Biochemist: The target is a DUF3168 domain-containing protein from Lactobacillaceae: MRLADFYTSIKTQLTSDDIAVLFRQPTTNDTLPLVQVGVHTDSDASTKFGSELNEVEQQIDVWAENVSVIEFEEYVRQVKLSLSKCVRWDSLTVQTMIDESIGRDLRRALFLMTITI

The starting minibinder is: SAEVAHDALDEIISIAAGGPKQFKSKEALIAKLNELGAAMAGDKVLYELYKDLRELALRQWDN

Here is the predicted structure of the unmutated complex.
Amino acid sequence: MRLADFYTSIKTQLTSDDIAVLFRQPTTNDTLPLVQVGVHTDSDASTKFGSELNEVEQQIDVWAENVSVIEFEEYVRQVKLSLSKCVRWDSLTVQTMIDESIGRDLRRALFLMTITI
Amino acid sequence: SAEVAHDALDEIISIAAGGPKQFKSKEALIAKLNELGAAMAGDKVLYELYKDLRELALRQWDN
Repeated sequence: MRLADFYTSIKTQLTSDDIAVLFRQPTTNDTLPLVQVGVHTDSDASTKFGSELNEVEQQIDVWAENVSVIEFEEYVRQVKLSLSKCVRWDSLTVQTMIDESIGRDLRRALFLMTITI
Repeated sequence: SAEVAHDALDEIISIAAGGPKQFKSKEALIAKLNELGAAMAGDKVLYELYKDLRELALRQWDN
């Protein structure tokens, strides 16, 4: 699988599930909630079986207004479900938090996903 | 072709991830981004990805 296929699958699947997704930095003009596909890192994961493999760590953020924890956790669950339809990750961790960096409280879910390409 | 468009997407993902350090000038970066955009312009999904990644690459040049 190529990074192009990975990004295209995410864009297509989230859009089909009515989940807004950006592959850029959000601005004040962007309506929340939204999913941001952020930075990634590549590392060589080649095996002794002769295949060249790269492990990719992809950061994905879910941003929302300061709605109830229950509403936010349900939205995060919907995002995870949508991603599971198009990506078979090696690992996924999700951490939720309040982000205060823009002068008001936003809810953030930080997805750290690993895949092999 | 679809392969050409996906190759262009792979390239702009790489540019946005590695930053614009590989280019000698902003004009060279913009020329490359325009070339990649032309290769993806026939596919709505790919072109929406291109617009986001182009914006990211240009912001990295300016910062």

Structural biologist: Every structure and outcome we discuss is a model's prediction rather than an experimental result.

Biochemist: Is predicted binding better after I13A and R59E in the binder?

Structural biologist: No, it's worse. In helix 1, A13 still touches target L3 and Y7, though alanine offers less hydrophobic surface. In helix 3, E59 lies against target Q25, which arginine only grazed. Binder H6 settles against target A4, while binder D10 loses its packing with R2 and A4. Either mutation could be responsible.

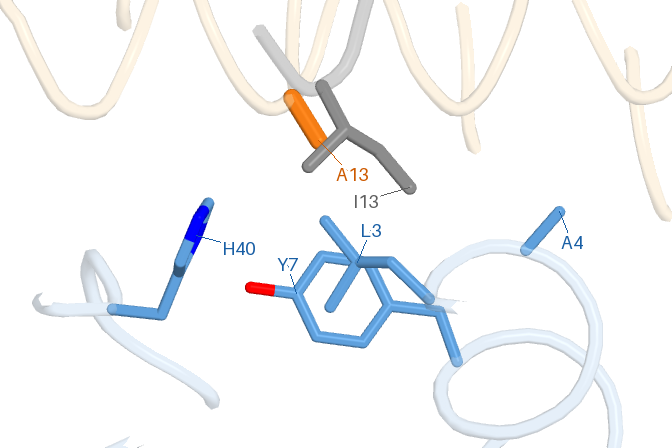
I13A beside target L3, A4, Y7 and H40, with the old side chain gray, the new one orange and target residues blue. These views use one predicted model apiece and draw its polar contacts as dashes; only those that persist from model to model count as bonds in the text.

Biochemist: How would binding shift if the binder took on L9D and E48N?

Structural biologist: It is expected to weaken. L9 rested against target A4, and E48 formed a salt bridge with target K11. The binder now docks differently, with D9 against target V39 and N48 lacking a stable partner. Losing a hydrophobic contact and a charge pair together may undermine the original pose.

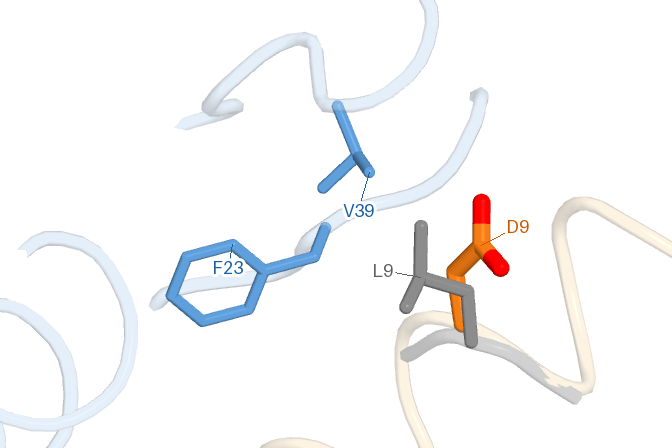
L9D with target F23 and V39, the old binder overlaid on the new pose.

Biochemist: Is the D52N, E55W variant predicted to strengthen or weaken binding?

Structural biologist: To weaken it greatly. Both helix 3 acids paired with R24 in a target loop, and D52 also hydrogen-bonded to the backbone of target F23. Neither replacement is charged, which plausibly explains why the binder sits differently. N52 just brushes target A4, and W55 finds no lasting contact.

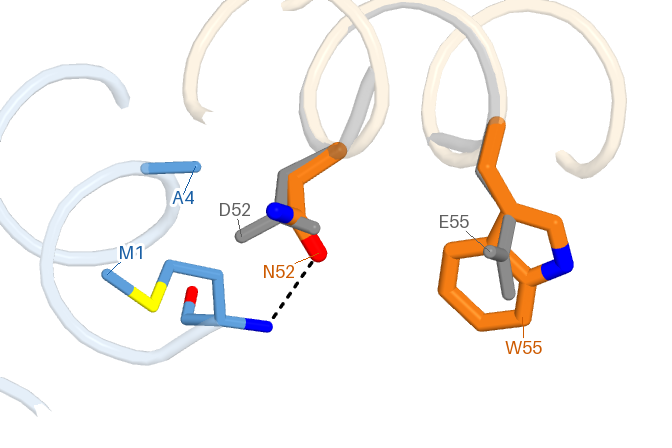
D52N and E55W with target M1 and A4, the old binder overlaid on the new pose.

Biochemist: I need a binder at least as good as the incumbent. Does L9W with R59Q clear that bar?

Structural biologist: No, it is predicted to fall far short. Q59, like arginine, only skims target Q25 and T27. W9 reaches target Y7 as well as A4, but the pose shifts, and binder D10 loses its packing and its hydrogen bond to the A4 backbone. The indole may be too bulky, though this step doesn't isolate it.

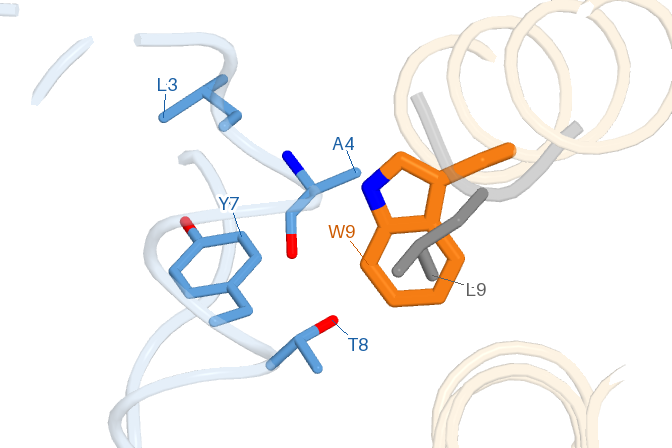
L9W beside target L3, A4, Y7 and T8.

Biochemist: What do I13Q and E55R do to the interaction?

Structural biologist: They loosen it drastically in the prediction, which no longer places the binder reliably. Glutamine brings a polar amide to the position that met target L3 and Y7, and arginine puts a positive charge where E55 paired with target R24. Both could hurt.

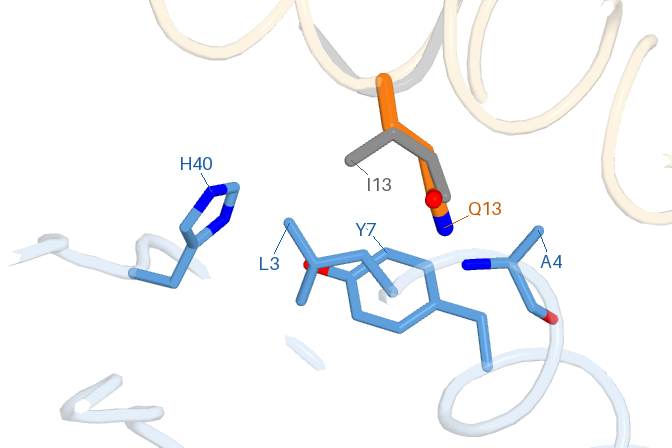
I13Q with target L3, A4, Y7 and H40, the variant overlaid on the earlier pose.

Biochemist: Is binding better after I13Y alone?

Structural biologist: No, it's predicted to be much worse, with no dependable docking. Tyrosine is largely hydrophobic, so I infer that shape matters too: its long, rigid ring may not fit where isoleucine nestles against target L3 and Y7.

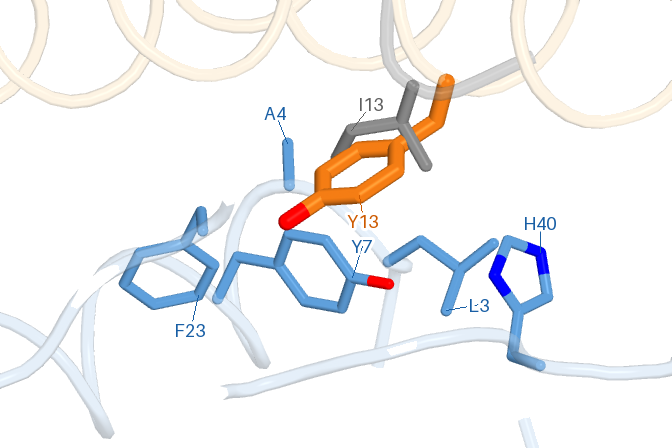
I13Y with target L3, A4, Y7, F23 and H40, the variant overlaid on the earlier pose.

Biochemist: How would binding shift with L49V?

Structural biologist: It would probably stay about the same. This helix 3 leucine touched target Y7, T8, K11 and F23. The shorter valine keeps all but T8, which binder L46 picks up, while binder H6 meets target A4. A smaller aliphatic side chain seems adequate, but the starting design remains the incumbent.

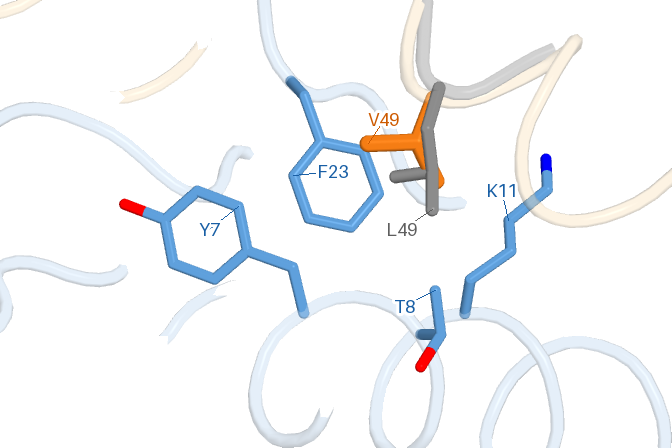
L49V beside target Y7, T8, K11 and F23.

Biochemist: Is L9M predicted to strengthen or weaken binding?

Structural biologist: To weaken it. Methionine still lies against target A4, but neighboring binder D10 loses its packing there. The longer, more flexible chain may seat helix 1 less snugly than leucine does.

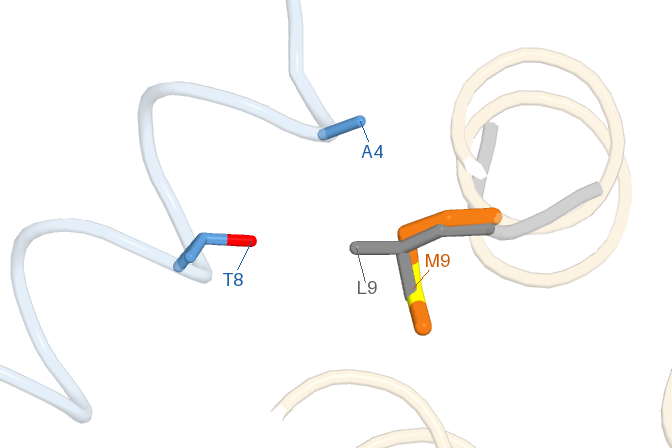
L9M beside target A4 and T8.

Biochemist: Does L9W with D10Q at least match the incumbent?

Structural biologist: No, the prediction falls far below it and yields no trustworthy pose. L9 and D10 both met target A4, and D10 also paired with target R2, a salt bridge glutamine cannot make. Both tryptophan variants fare badly, which casts suspicion on bulk at position 9, although each carries another mutation.

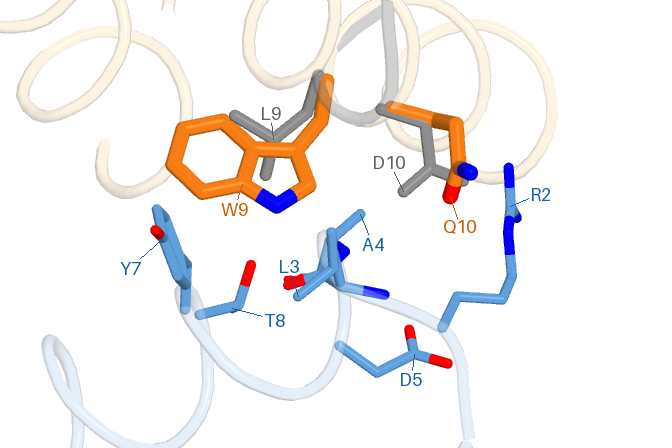
L9W and D10Q with target R2, L3, A4, D5, Y7 and T8, the variant overlaid on the earlier pose.

Biochemist: What does L49K do to the interaction?

Structural biologist: It is predicted to loosen it severely, leaving the binder's placement uncertain. Lysine would bring a charge to the aromatic surface of target Y7 and F23, close to the positive K11. Since valine is tolerated, the charge is the likely problem.

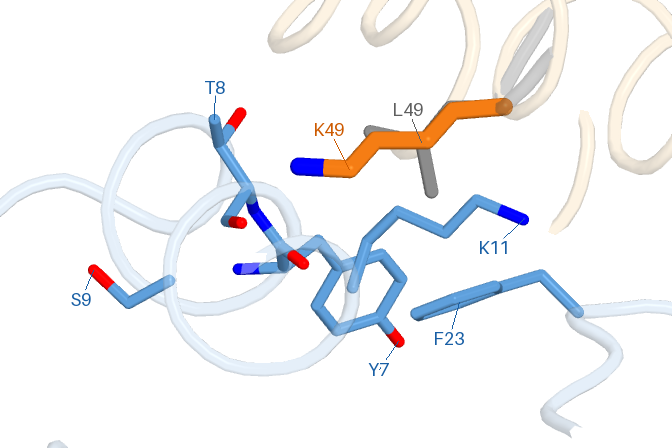
L49K with target Y7, T8, S9, K11 and F23, the variant overlaid on the earlier pose.

Biochemist: Is binding better after H6R?

Structural biologist: Better, yes, as modelled. In helix 1, histidine only brushed target R2, A4, D5 and T8. Arginine forms a salt bridge with D5 and lies along R2. The new charge pair apparently outweighs any repulsion between the arginines. This variant becomes the incumbent.

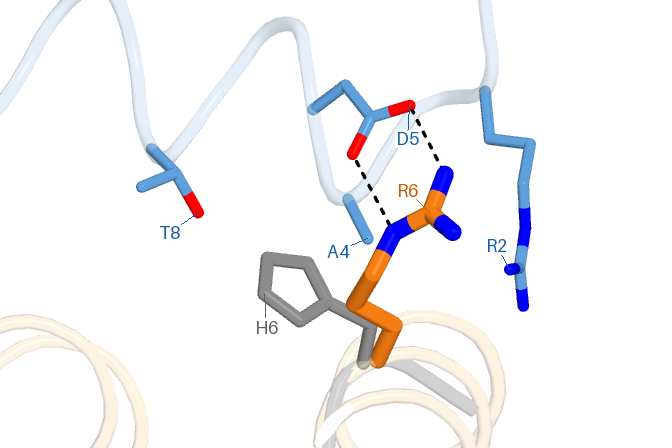
H6R beside target R2, A4, D5 and T8.

Biochemist: How would binding shift with R6H and D52Q?

Structural biologist: It would probably hold about level, but in a different pose. The restored H6 moves over to target R24, while Q52 leaves F23 and R24 for target R2 and A4, hydrogen-bonding to the A4 backbone. Only D52Q separates this from the starting sequence, so D52 seems to help specify the original orientation. The incumbent keeps R6 and D52.

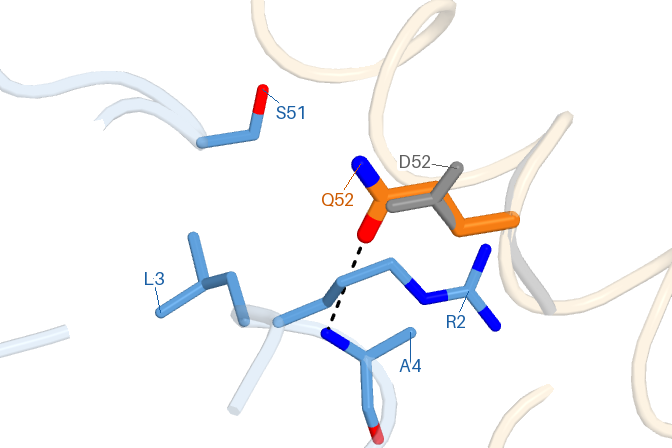
D52Q with target R2, L3, A4 and S51, the old binder overlaid on the new pose.

Biochemist: Is L46M with L49I predicted to strengthen or weaken binding?

Structural biologist: To strengthen it. M46 only grazes target T8, as leucine did. I49 keeps target Y7, K11 and F23 but gives up T8, which binder V45 now meets. Binder R59 loses a hydrogen bond to target Q25. These contacts don't clearly explain the gain, and neither mutation can take sole credit. Both join R6 in the new incumbent.

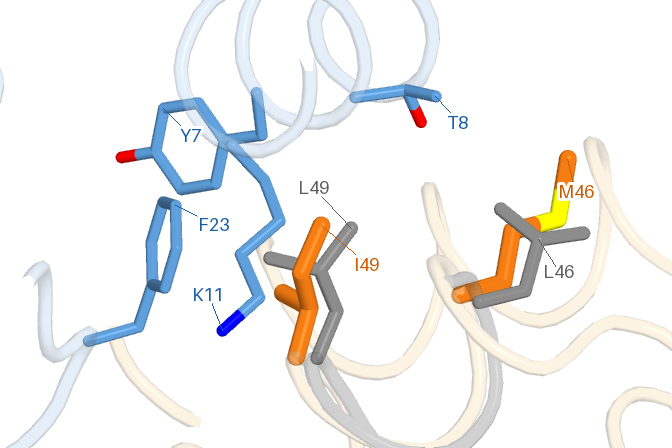
L46M and L49I beside target Y7, T8, K11 and F23.

Biochemist: Does I13T clear the bar that incumbent sets?

Structural biologist: No, it falls well short in the prediction. Threonine still touches target L3 and Y7, and binder M46 and I49 gain contact with T8, but binder D10 loses its packing against target R2. Threonine branches like isoleucine yet is smaller and polar, so it probably covers this hydrophobic patch poorly.

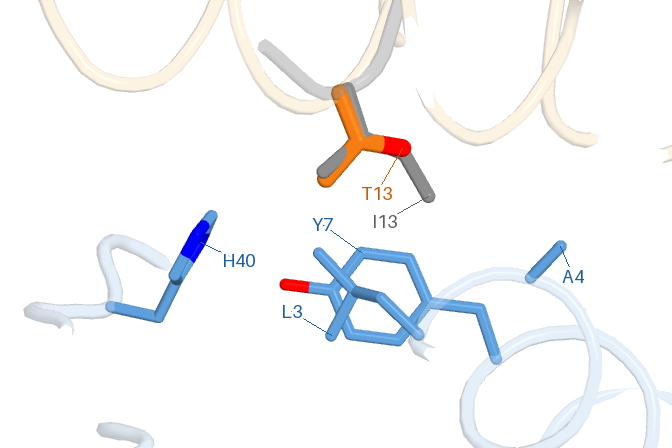
I13T beside target L3, A4, Y7 and H40.

Biochemist: What do I13R and E48D do to the interaction?

Structural biologist: They are predicted to loosen it. R13 keeps target L3 and Y7, perhaps through its aliphatic stem, and hydrogen-bonds to Y7. The shorter D48 touches target K11 without the salt bridge. Binder M46 and I49 gain target T8, and L56 gains V39, but binder D10 and L53 lose their packing against R2 and F23, respectively. The blame can't be divided between the mutations.

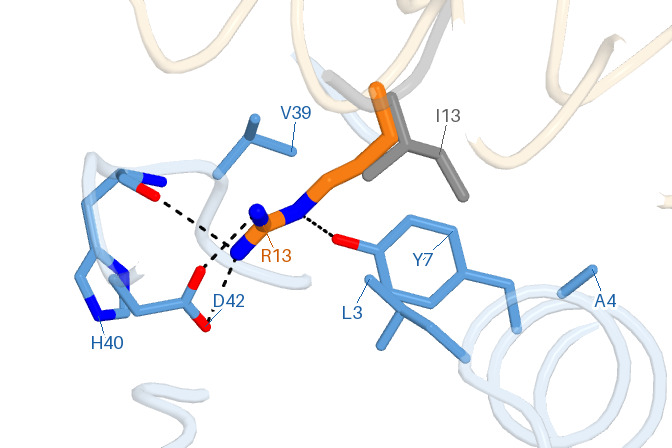
I13R beside target L3, A4, Y7, V39, H40 and D42.

Biochemist: Is binding better after D10E?

Structural biologist: Not better; it's predicted to be about the same. Aspartate paired with target R2 and hydrogen-bonded to the A4 backbone. The longer glutamate leaves R2 but lies against target L3 and A4, hydrogen-bonding to the backbone of both. Binder R6 also stops resting against R2. The trade appears even, and the incumbent keeps D10.

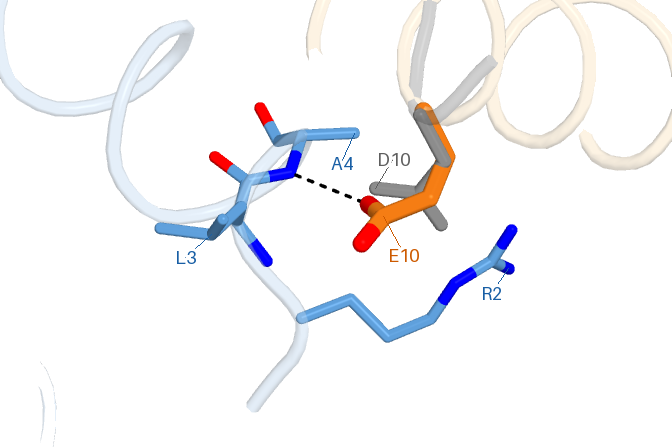
D10E beside target R2, L3 and A4.

Biochemist: Which design is best overall?

Structural biologist: The one carrying H6R, L46M and L49I, predicted to bind far better than the start, with a confidently modelled interface: SAEVARDALDEIISIAAGGPKQFKSKEALIAKLNELGAAMAGDKVMYEIYKDLRELALRQWDN

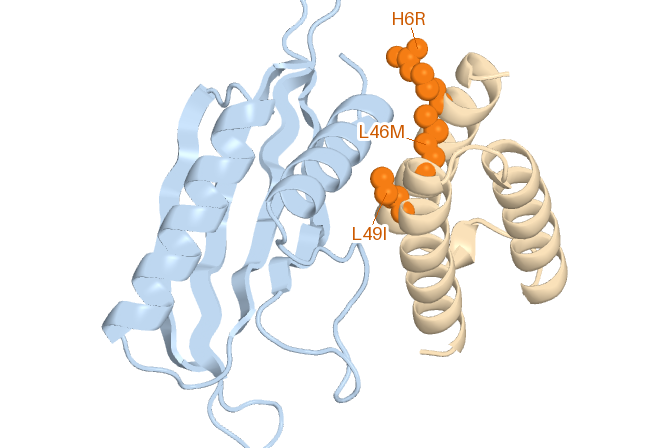
The final complex, target pale blue and binder pale orange, with side chains that differ from the start as orange spheres.

Biochemist: What does this target want from a binder?

Structural biologist: The predictions favor an aliphatic center bordered by complementary charges. On the binder, that means leucine at 9 against target A4, isoleucine at 13 against L3 and Y7, and L53 against F23. Position 49 suits a branched aliphatic residue against target Y7, K11 and F23, best seen as isoleucine together with M46, while binder V45 covers T8 and K11.

Around that center, binder R6 pairs with target D5, and binder E3, D7 and D10 with target R2. Position 10 also accepts glutamate, which keeps the hydrogen bond to the A4 backbone. Binder E48 pairs with target K11, and D52 and E55 with target R24, with D52 also engaging the F23 backbone.

The predictions argue against smaller, polar or aromatic replacements at 13, methionine or probably tryptophan at 9, and lysine at 49. They also suggest keeping the helix 3 acids, though that evidence comes from paired mutations, and D52Q holds level in another pose.